The target is a bacterial ABM domain-containing protein.

Target sequence: MLVNNETCVSTKPYFEIPDKHVAEFLEFCDKFIAKTANEPKCMHYIFSFDGNKGHCQECYEDAEGVLAHLQNIDELNRQAMHLATIFRYEVHGPKSELDKLRGPLAFLNPIYYETRCGFRKVLEPTS

Starting minibinder sequence: MSPPRRRARERIERLARVLERKPVDDRAAFNLLVRGEFLFIGPDLGIDIDVRIEGNELKVTITGDYDPEDEVMREVLALLDYIRELVRQ

The predicted pose of the binder on its target:
């Protein structure tokens, strides 16, 4: 069993999208995915919806991955900000990684959850 | 004071306190924080505030109508002047 020294950092934005903006917001989701797919430290990046409420499931290898992502999508984020409201933003990870993010991410007013225990499984390809 | 204006003032005050406490030495992190705060301040005041750090210069573009005598706008402009000086070293 892997009980780990995991440095993974998960960011969890939750947003509400007015009806008039849903179609345009979905077009931006495709752009965010395309931009993010090439980030070497992004482990997954998934948009999910419950009606007009959205969530992005994001995980990065470490805090540097989070910062690189935010820099990478900076212009897209500016273009899309009027389409939705972030009403909750969470950041999960080990204390040492979270401490690197408290300054730069303050503008999102995150709720921080320090990782205590758990595992992530990496499945090796069969040969 | 309206809720959006109160939120904007709260962000202005928070950012000012962060900047007084020796901001992070990472230039990219500093730029991200500053750009991010004004991305939220602007709409709460009915305008768009685009802030970019380019070299030792702070580039600021404000789009929309505002009253330069407004108390909260004076605080915004004062904070922007302070950040400009920090960027210049």
């Amino acid at each position: 069993m892997l009980v780990n020294n995991e440095t993974c950092v998960s960011t969890k934005p939750y947003f509400e999208i007015p009806d008039k903006h849903v179609a345009e917001f979905l077009e931006f989701c495709d752009k965010f995915i395309a931009k993010t797919a090439n980030e070497p430290k992004c482990m997954h990046y998934i948009f999910s919806f419950d009606g007009n409420k959205g969530h992005c499931q994001e995980c990065y290898e470490d805090a540097e991955g989070v910062l690189a992502h935010l820099q990478n999508i900076d212009e897209l984020n500016r273009q899309a900000m009027h389409l939705a409201t972030i009403f909750r933003y969470e950041v999960h990870g080990p204390k040492s990684e979270l401490d690197k993010l408290r300054g730069p991410l303050a503008f999102l007013n995150p709720i921080y959850y320090e990782t205590r225990c758990g595992f992530r499984k990496v499945l090796e390809p069969t040969s | 004071m309206s809720p959006p204006r109160r939120r904007a003032r709260e962000r202005i005050e928070r950012l000012a306190r962060v900047l007084e406490r020796k901001p992070v030495d990472d230039r990219a992190a500093f730029n991200l924080l500053v750009r991010g705060e004004f991305l939220f301040i602007g709409p709460d005041l009915g305008i768009d505030i685009d802030v970019r750090i380019e070299g030792n210069e702070l580039k600021v573009t404000i789009t929309g109508d505002y009253d330069p005598e407004d108390e909260v706008m004076r605080e915004v402009l004062a904070l922007l002047d302070y950040i400009r000086e920090l960027v210049r070293q």

All structures and binding outcomes here are computational estimates, and none has been measured.

The first mutant puts tyrosine in place of Ala29, which sits in the binder's second helix and rests against target Pro104. Given this substitution, the model expects greatly diminished binding compared with the starting design, our baseline. No reliable bound structure emerges. The likely reason is size, since a spot that suits a methyl group may have no room for an aromatic ring.

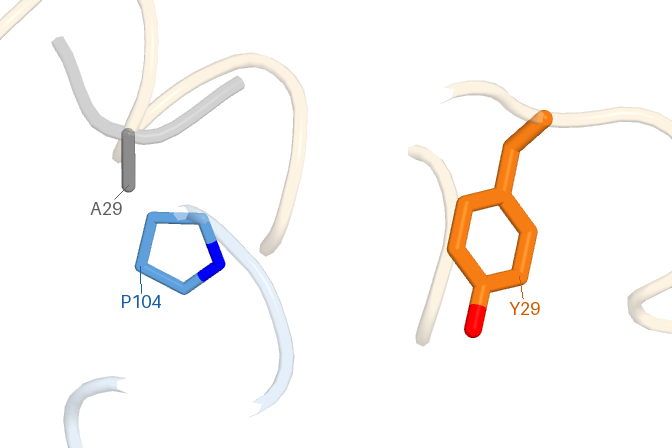
Tyrosine in place of Ala29 is overlaid on the earlier pose near target Pro104, with the old side chain gray, the new one orange and the target blue. Only one of the repeated predictions is pictured each time, with dashes for its possible hydrogen bonds; the text counts only contacts that most of the models share.

The next mutant has proline in place of Leu39 and serine in place of Phe40, both in the second helix. The leucine lies against target Arg78 and Met81, the phenylalanine against target Met81, Phe107 and Leu108. Carrying both substitutions, the binder forms a predicted interaction far weaker than the baseline's. Its placement becomes uncertain. Serine gives up hydrophobic surface and proline tends to break helices, so either could be responsible.

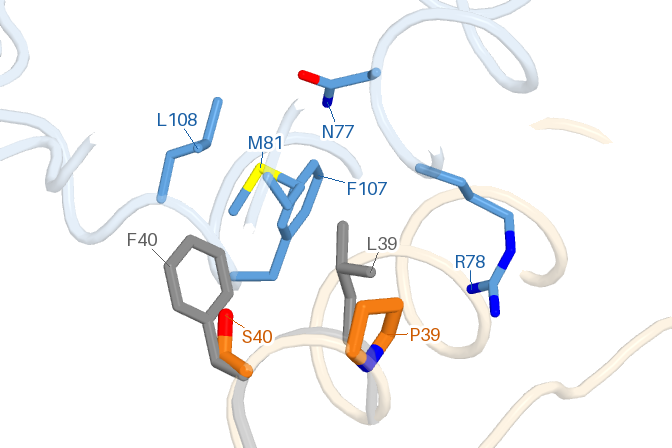
Proline in place of Leu39 and serine in place of Phe40 are overlaid on the earlier pose near target Asn77, Arg78, Met81, Phe107 and Leu108.

Now take phenylalanine in place of Lys22, a loop residue with no lasting contact with the target. With this substitution, the binder's modelled hold tightens, and the mutant becomes the baseline. The ring lies against target Gly103 and Pro104, and binder Leu33 also reaches that proline. The gain may come from this added packing or simply from removing the charged lysine.

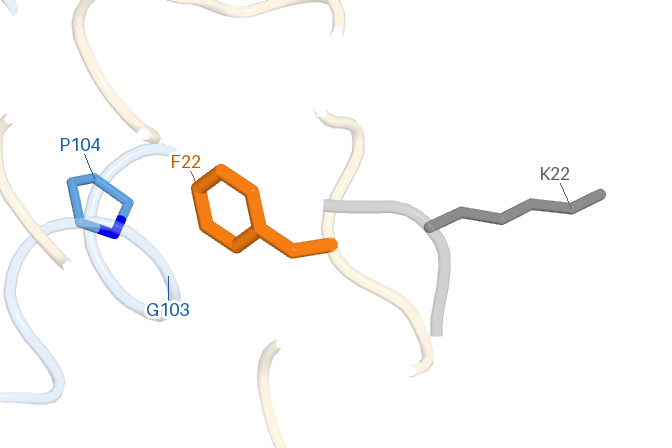
Phenylalanine in place of Lys22 is shown with target Gly103 and Pro104.

Glycine in place of Phe22 is then combined with tyrosine in place of Ala29. Both old residues touch target Pro104, and the phenylalanine also meets target Gly103. Given this pair, the model expects sharply reduced binding, and it finds no convincing way to seat the binder. The tyrosine is already damaging alone, so we learn little about the glycine.

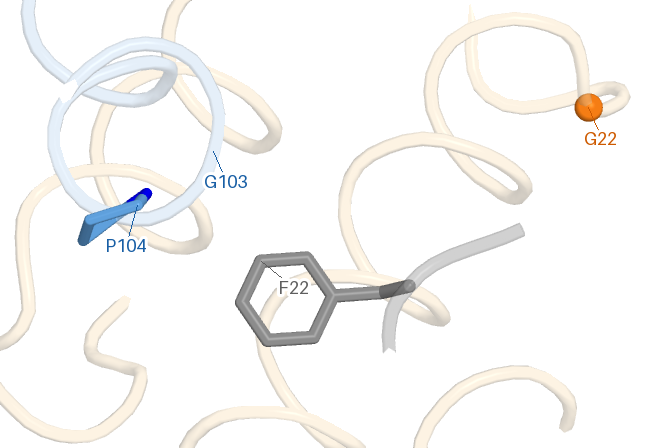
Glycine in place of Phe22 is overlaid on the earlier pose near target Gly103 and Pro104.

In the binder's first strand, isoleucine goes in place of Asp50, which lies against target Arg78. Carrying it, the binder is predicted to interact far more weakly than the baseline, with no well-defined complex. Aspartate complements the arginine's positive charge and forms a salt bridge with it in the starting design. A hydrocarbon side chain probably cannot fill that role.

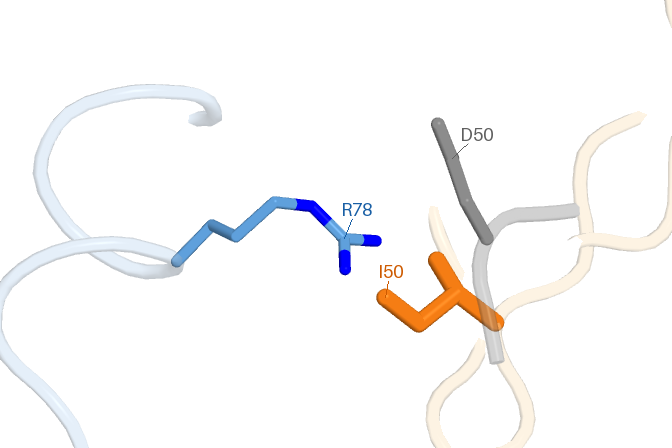
Isoleucine in place of Asp50 is overlaid on the earlier pose near target Arg78.

Consider arginine in place of Leu39, whose side chain contacts target Arg78 and Met81. With this substitution, the computed hold loosens greatly, and the new contacts cannot be assigned. Presumably a positive charge is unwelcome beside the target's own arginine and is a poor partner for its methionine.

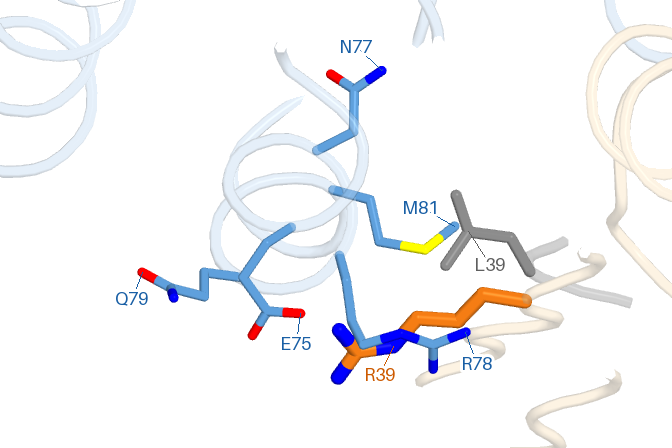
Arginine in place of Leu39 is overlaid on the earlier pose near target Glu75, Asn77, Arg78, Gln79 and Met81.

Another mutant has tryptophan in place of Arg11 and tyrosine in place of Leu39. The arginine, in the first helix, hydrogen-bonds to the backbone of target Phe107, while the leucine meets target Arg78 and Met81. Given these two rings, binding is expected to be much diminished. No dependable complex is found. A lost hydrogen bond and crowding at binder position 39 are both plausible causes.

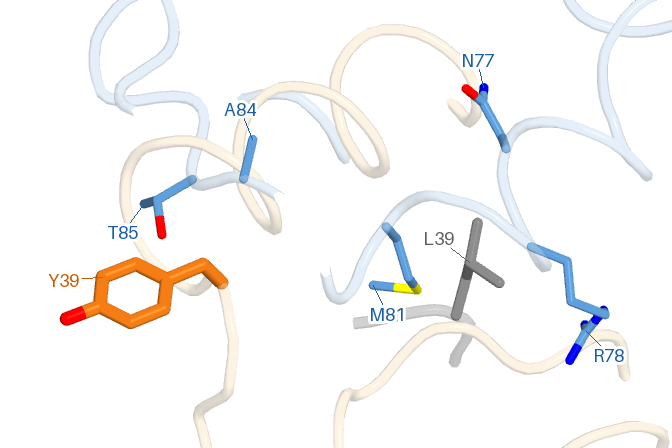
Tyrosine in place of Leu39 is overlaid on the earlier pose near target Asn77, Arg78, Met81, Ala84 and Thr85.

Next come tyrosine in place of Leu33 and aspartate in place of Ile49. The leucine, in the second helix, rests on target Pro104 and Ala106, and the isoleucine, in the first strand, only grazes target Arg78. Carrying both, the binder forms a far weaker predicted interaction than the baseline and has no settled position. The ring may be too bulky, or the new charge may disturb the binder's own fold.

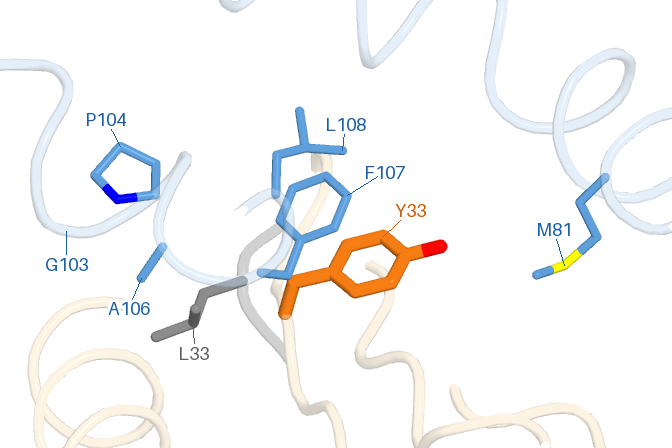
Tyrosine in place of Leu33 is overlaid on the earlier pose near target Met81, Gly103, Pro104, Ala106, Phe107 and Leu108.

Two small residues of the second helix change together, with tyrosine in place of Ala28 and valine in place of Gly36. The originals brush target Gln71 and Phe107, respectively. With these substitutions, the modelled hold loosens sharply, and the bound arrangement is unclear. Small side chains may be what lets this helix approach the target closely.

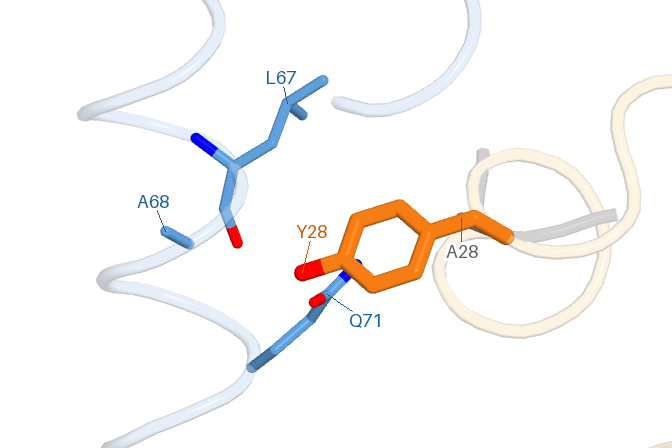
Tyrosine in place of Ala28 is overlaid on the earlier pose near target Leu67, Ala68 and Gln71.

The same helix then receives glutamate in place of Gly36 and tryptophan in place of Leu39. The glycine just reaches target Phe107, and the leucine sits against target Arg78 and Met81. Given this combination, the model expects far poorer binding and offers no trustworthy contacts. Both substitutions add bulk and one adds charge, so a poor fit is likely, though we cannot divide the blame.

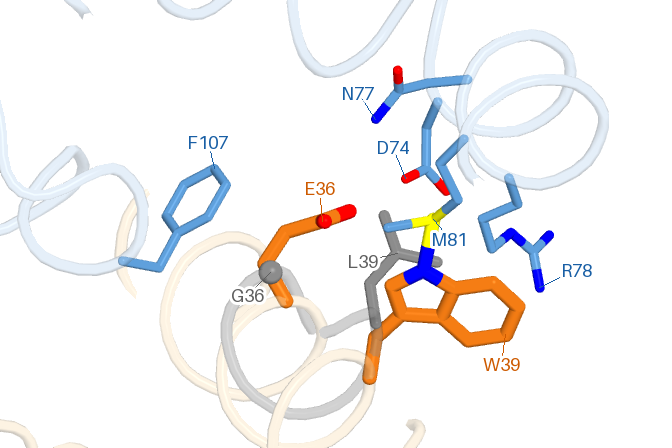
Glutamate in place of Gly36 and tryptophan in place of Leu39 are shown with target Asp74, Asn77, Arg78, Met81 and Phe107.

Now consider isoleucine in place of Pro43 together with proline in place of Val51. The old proline, in the second helix, touches target Met81, while the valine, in the first strand, has no consistent partner on the target. Carrying both, the binder forms a predicted interaction far stronger than the baseline's, and both are kept.

The isoleucine contacts target Met81 and His82, and the new proline grazes target Arg78. Binder Arg35 gains a salt bridge to target Glu75, and binder Arg35 and Ile49 gain backbone hydrogen bonds to target Arg78, although binder Leu32 and Leu33 lose some packing. Isoleucine may fill its site better, and proline may stiffen the strand in a useful shape, but neither is tested alone.

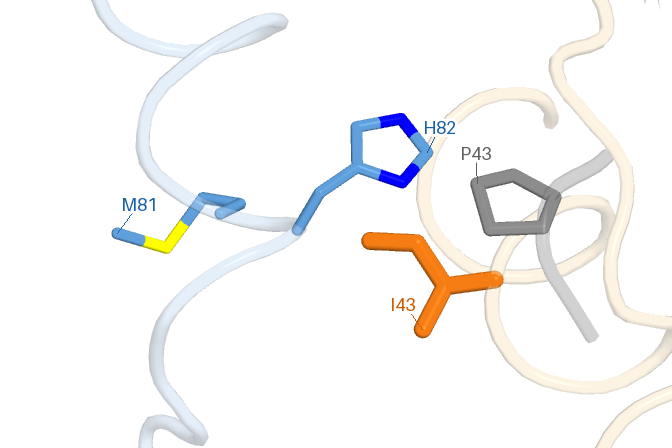
Isoleucine in place of Pro43 is shown with target Met81 and His82.

On this new baseline, tyrosine goes in place of Phe22 and alanine in place of Leu33. Here the old residues contact target Gly103 and Ala106, respectively. With the pair, the predicted hold is about unchanged, so the baseline stands. The tyrosine lies against target Gly103 and Pro104, while the alanine makes only glancing contacts. Binder Arg14 and Val18 gain packing as binder Phe40 loses target Leu108, and these shifts may roughly cancel.

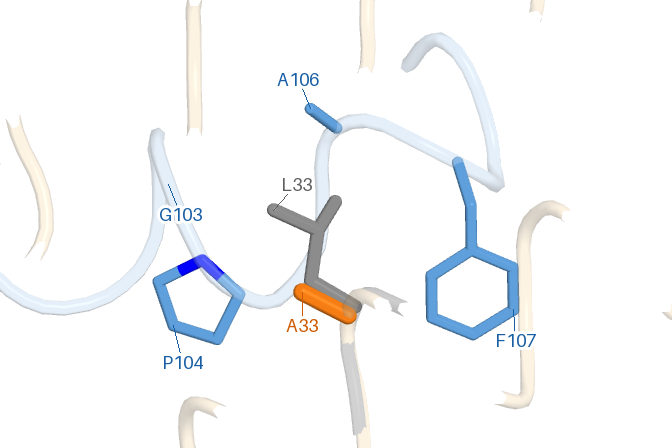
Alanine in place of Leu33 is shown with target Gly103, Pro104, Ala106 and Phe107.

The following mutant has glycine in place of Phe22 and lysine in place of Arg52. The ring rests on target Gly103, and the arginine, in the first strand, forms a salt bridge with target Glu75. Given these substitutions, the model expects improved binding, and this becomes the baseline. Lysine keeps the bridge, glycine makes no persistent contact, and binder Leu33 eases away from target Ala106. These contacts do not explain the gain.

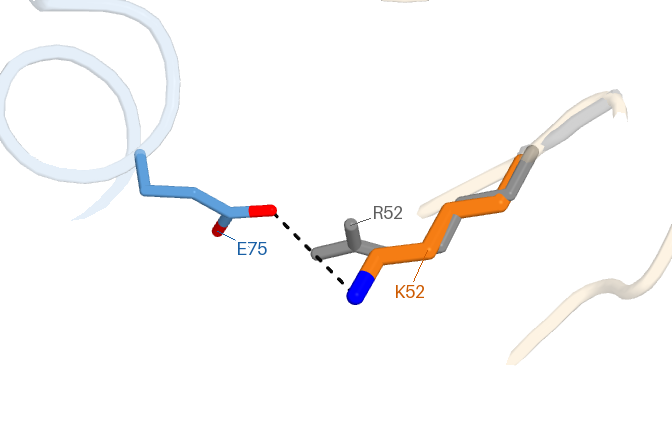
Lysine in place of Arg52 is shown with target Glu75.

Next, glutamine in place of Arg11 accompanies methionine in place of Leu33. The arginine hydrogen-bonds to the backbone of target Phe107, and the leucine now only skims target Gly103, Pro104, Ala106 and Phe107. Carrying both, the binder is computed to interact far more weakly than the baseline. Both new side chains touch only lightly, and the bond to target Phe107 disappears. Binder Arg14 also loses hydrogen bonds to target Asn109 and the backbone of target Ala106, suggesting that the first helix has lost its anchorage.

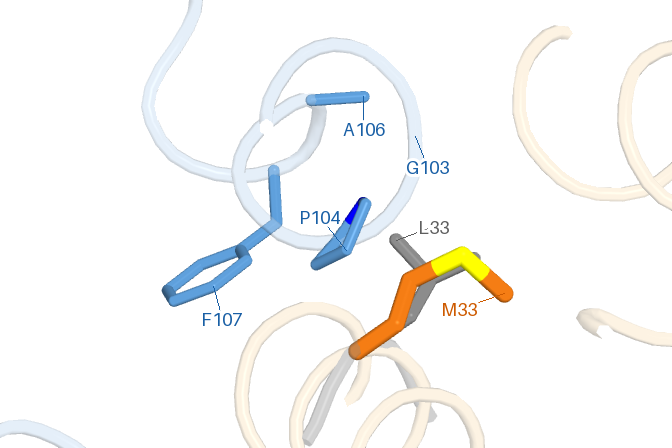
Methionine in place of Leu33 is shown with target Gly103, Pro104, Ala106 and Phe107.

Glutamate in place of Arg11 changes only the residue that bonds to the backbone of target Phe107. With it, the predicted hold loosens greatly. Glutamate merely brushes that phenylalanine, binder Arg14 loses its bond to target Ala106, and binder Ile43 and Asp48 each lose an interaction with target His82. New contacts, including a bond from binder Arg6 to the target Phe107 backbone, do not compensate. The likely lesson is that arginine can donate a hydrogen bond to a backbone carbonyl, whereas a carboxylate cannot.

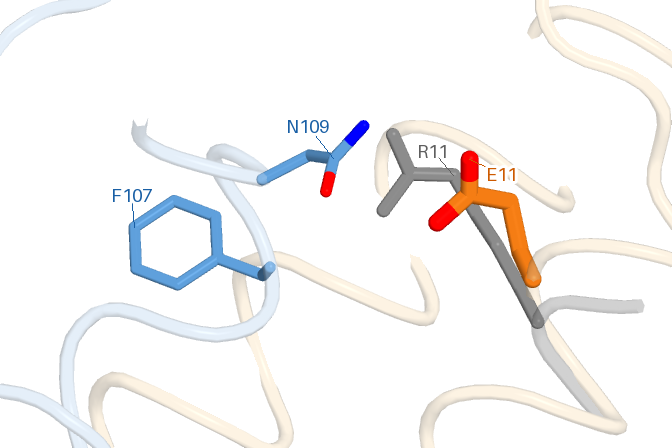
Glutamate in place of Arg11 is shown with target Phe107 and Asn109.

Now put arginine in place of Ile43, which lies against target Met81 and His82. Given this substitution, the model expects diminished binding. The arginine hydrogen-bonds to the backbone of target Met81, but the packing is gone, as is the hydrogen bond from binder Asp48 to target His82. Nonpolar contact seems to be worth more here than the new polar bond.

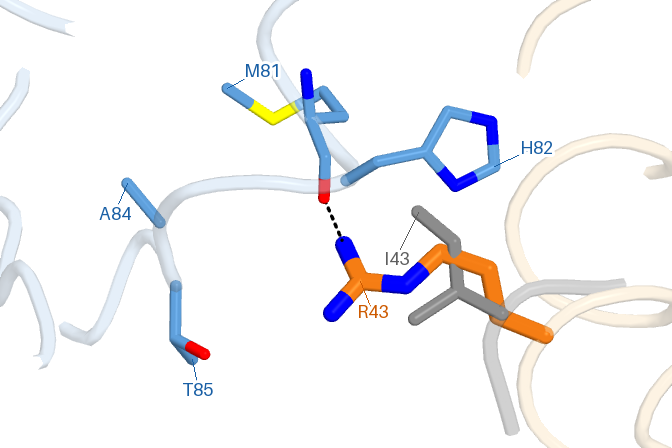
Arginine in place of Ile43 is shown with target Met81, His82, Ala84 and Thr85.

Methionine in place of Leu33 is also paired with isoleucine in place of Glu37, both in the second helix. The leucine skims the target around Pro104, and the glutamate lies against target Phe107. Carrying this pair, the binder forms a much weaker modelled interaction than the baseline. Methionine settles on target Pro104 and isoleucine on target Phe107, yet binder Arg14 loses its hydrogen bonds to target Ala106 and Asn109. That indirect loss may outweigh the local packing.

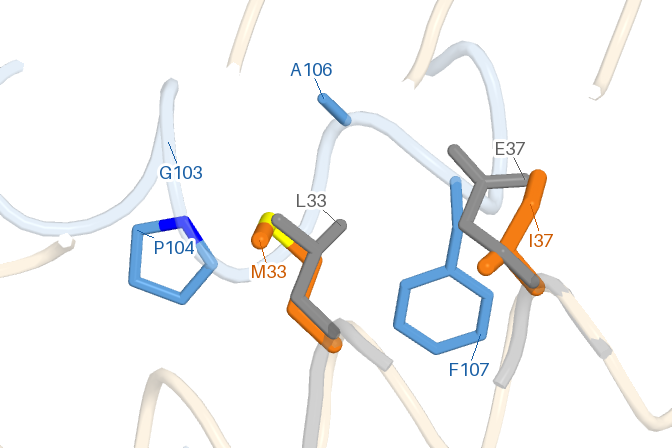
Methionine in place of Leu33 and isoleucine in place of Glu37 are shown with target Gly103, Pro104, Ala106 and Phe107.

Arginine in place of Lys52 restores the original residue at the salt bridge with target Glu75. With it, the computed hold is essentially unchanged, and the baseline keeps lysine. The bridge persists, so either positive side chain appears to serve. By inference, the earlier paired gain owes more to glycine at binder position 22, perhaps through added freedom in the loop.

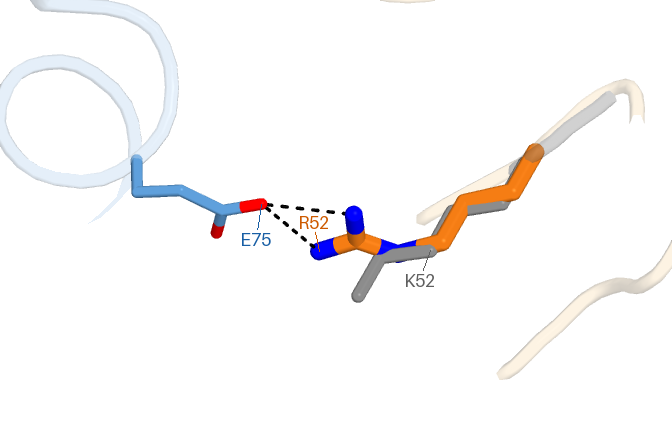
Arginine in place of Lys52 is shown with target Glu75.

Take phenylalanine in place of both Ala28 and Leu33. The alanine grazes target Gln71, and the leucine skims target Gly103, Pro104, Ala106 and Phe107. Given the two rings, the model expects greatly diminished binding. Binder Phe28 contacts target Leu67 and Gln71, and binder Phe33 contacts target Pro104 and Ala106. However, binder Arg14 again loses its hydrogen bonds, and binder Leu32 loses its packing against target Gln71. The added bulk probably displaces more useful interactions.

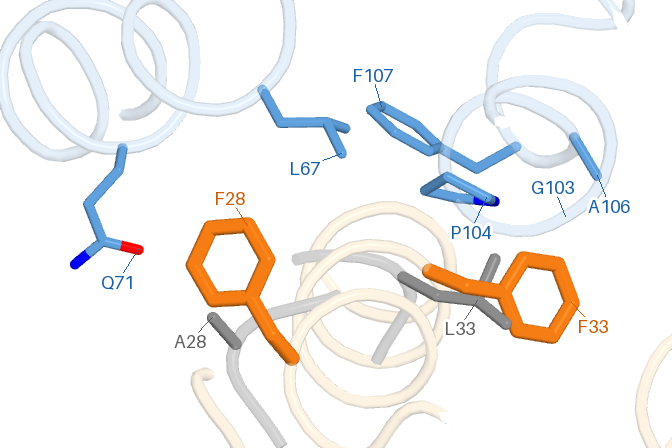
Phenylalanines in place of Ala28 and Leu33 are shown with target Leu67, Gln71, Gly103, Pro104, Ala106 and Phe107.

The best design overall has glycine in place of Lys22, isoleucine in place of Pro43, proline in place of Val51 and lysine in place of Arg52. It is predicted to bind far better than the starting design.

Its sequence: MSPPRRRARERIERLARVLERGPVDDRAAFNLLVRGEFLFIGIDLGIDIDPKIEGNELKVTITGDYDPEDEVMREVLALLDYIRELVRQ

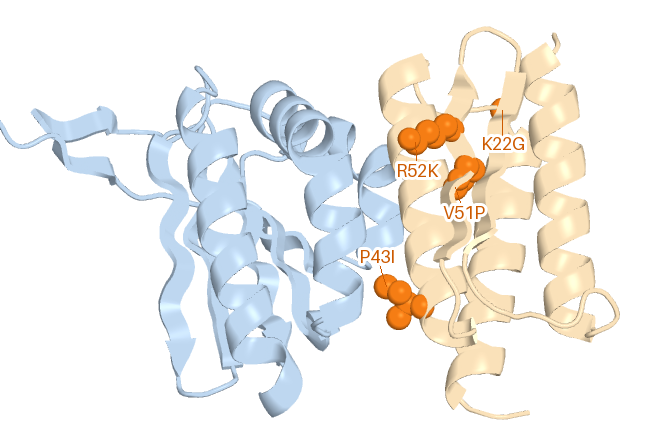
The whole final complex shows the target in pale blue and the binder in pale orange, with side chains that differ from the start as orange spheres.

Against this target, the predictions favor a largely nonpolar face on the binder's second helix. Ala29 offers a small side chain to target Pro104, and Leu32 meets target Leu70 and Gln71. Binder Leu39, Phe40 and Ile43 gather around target Met81, while binder Glu37 and Phe40 cover target Phe107.

Around that face, they favor complementary polar groups. Binder Asp48 and Asp50 pair with target Arg78, binder Arg35 with target Asp74 and Glu75, and lysine or arginine at binder position 52 with target Glu75. Binder Arg11 and Arg14 supply long hydrogen-bond donors to the target backbone at Phe107 and Ala106. In the binder, Pro51 is favored in company with Ile43, and position 22 needs no target contact.

The predictions disfavor a bulky ring at binder position 29, positive charge at 39 or 43, negative charge at 11 and a hydrophobic replacement at 50. Enlarging binder positions 28, 33 or 36 also looks risky, though that evidence comes only from paired substitutions. Extra packing appears to be a poor trade whenever it costs the first helix its hydrogen bonds to the target.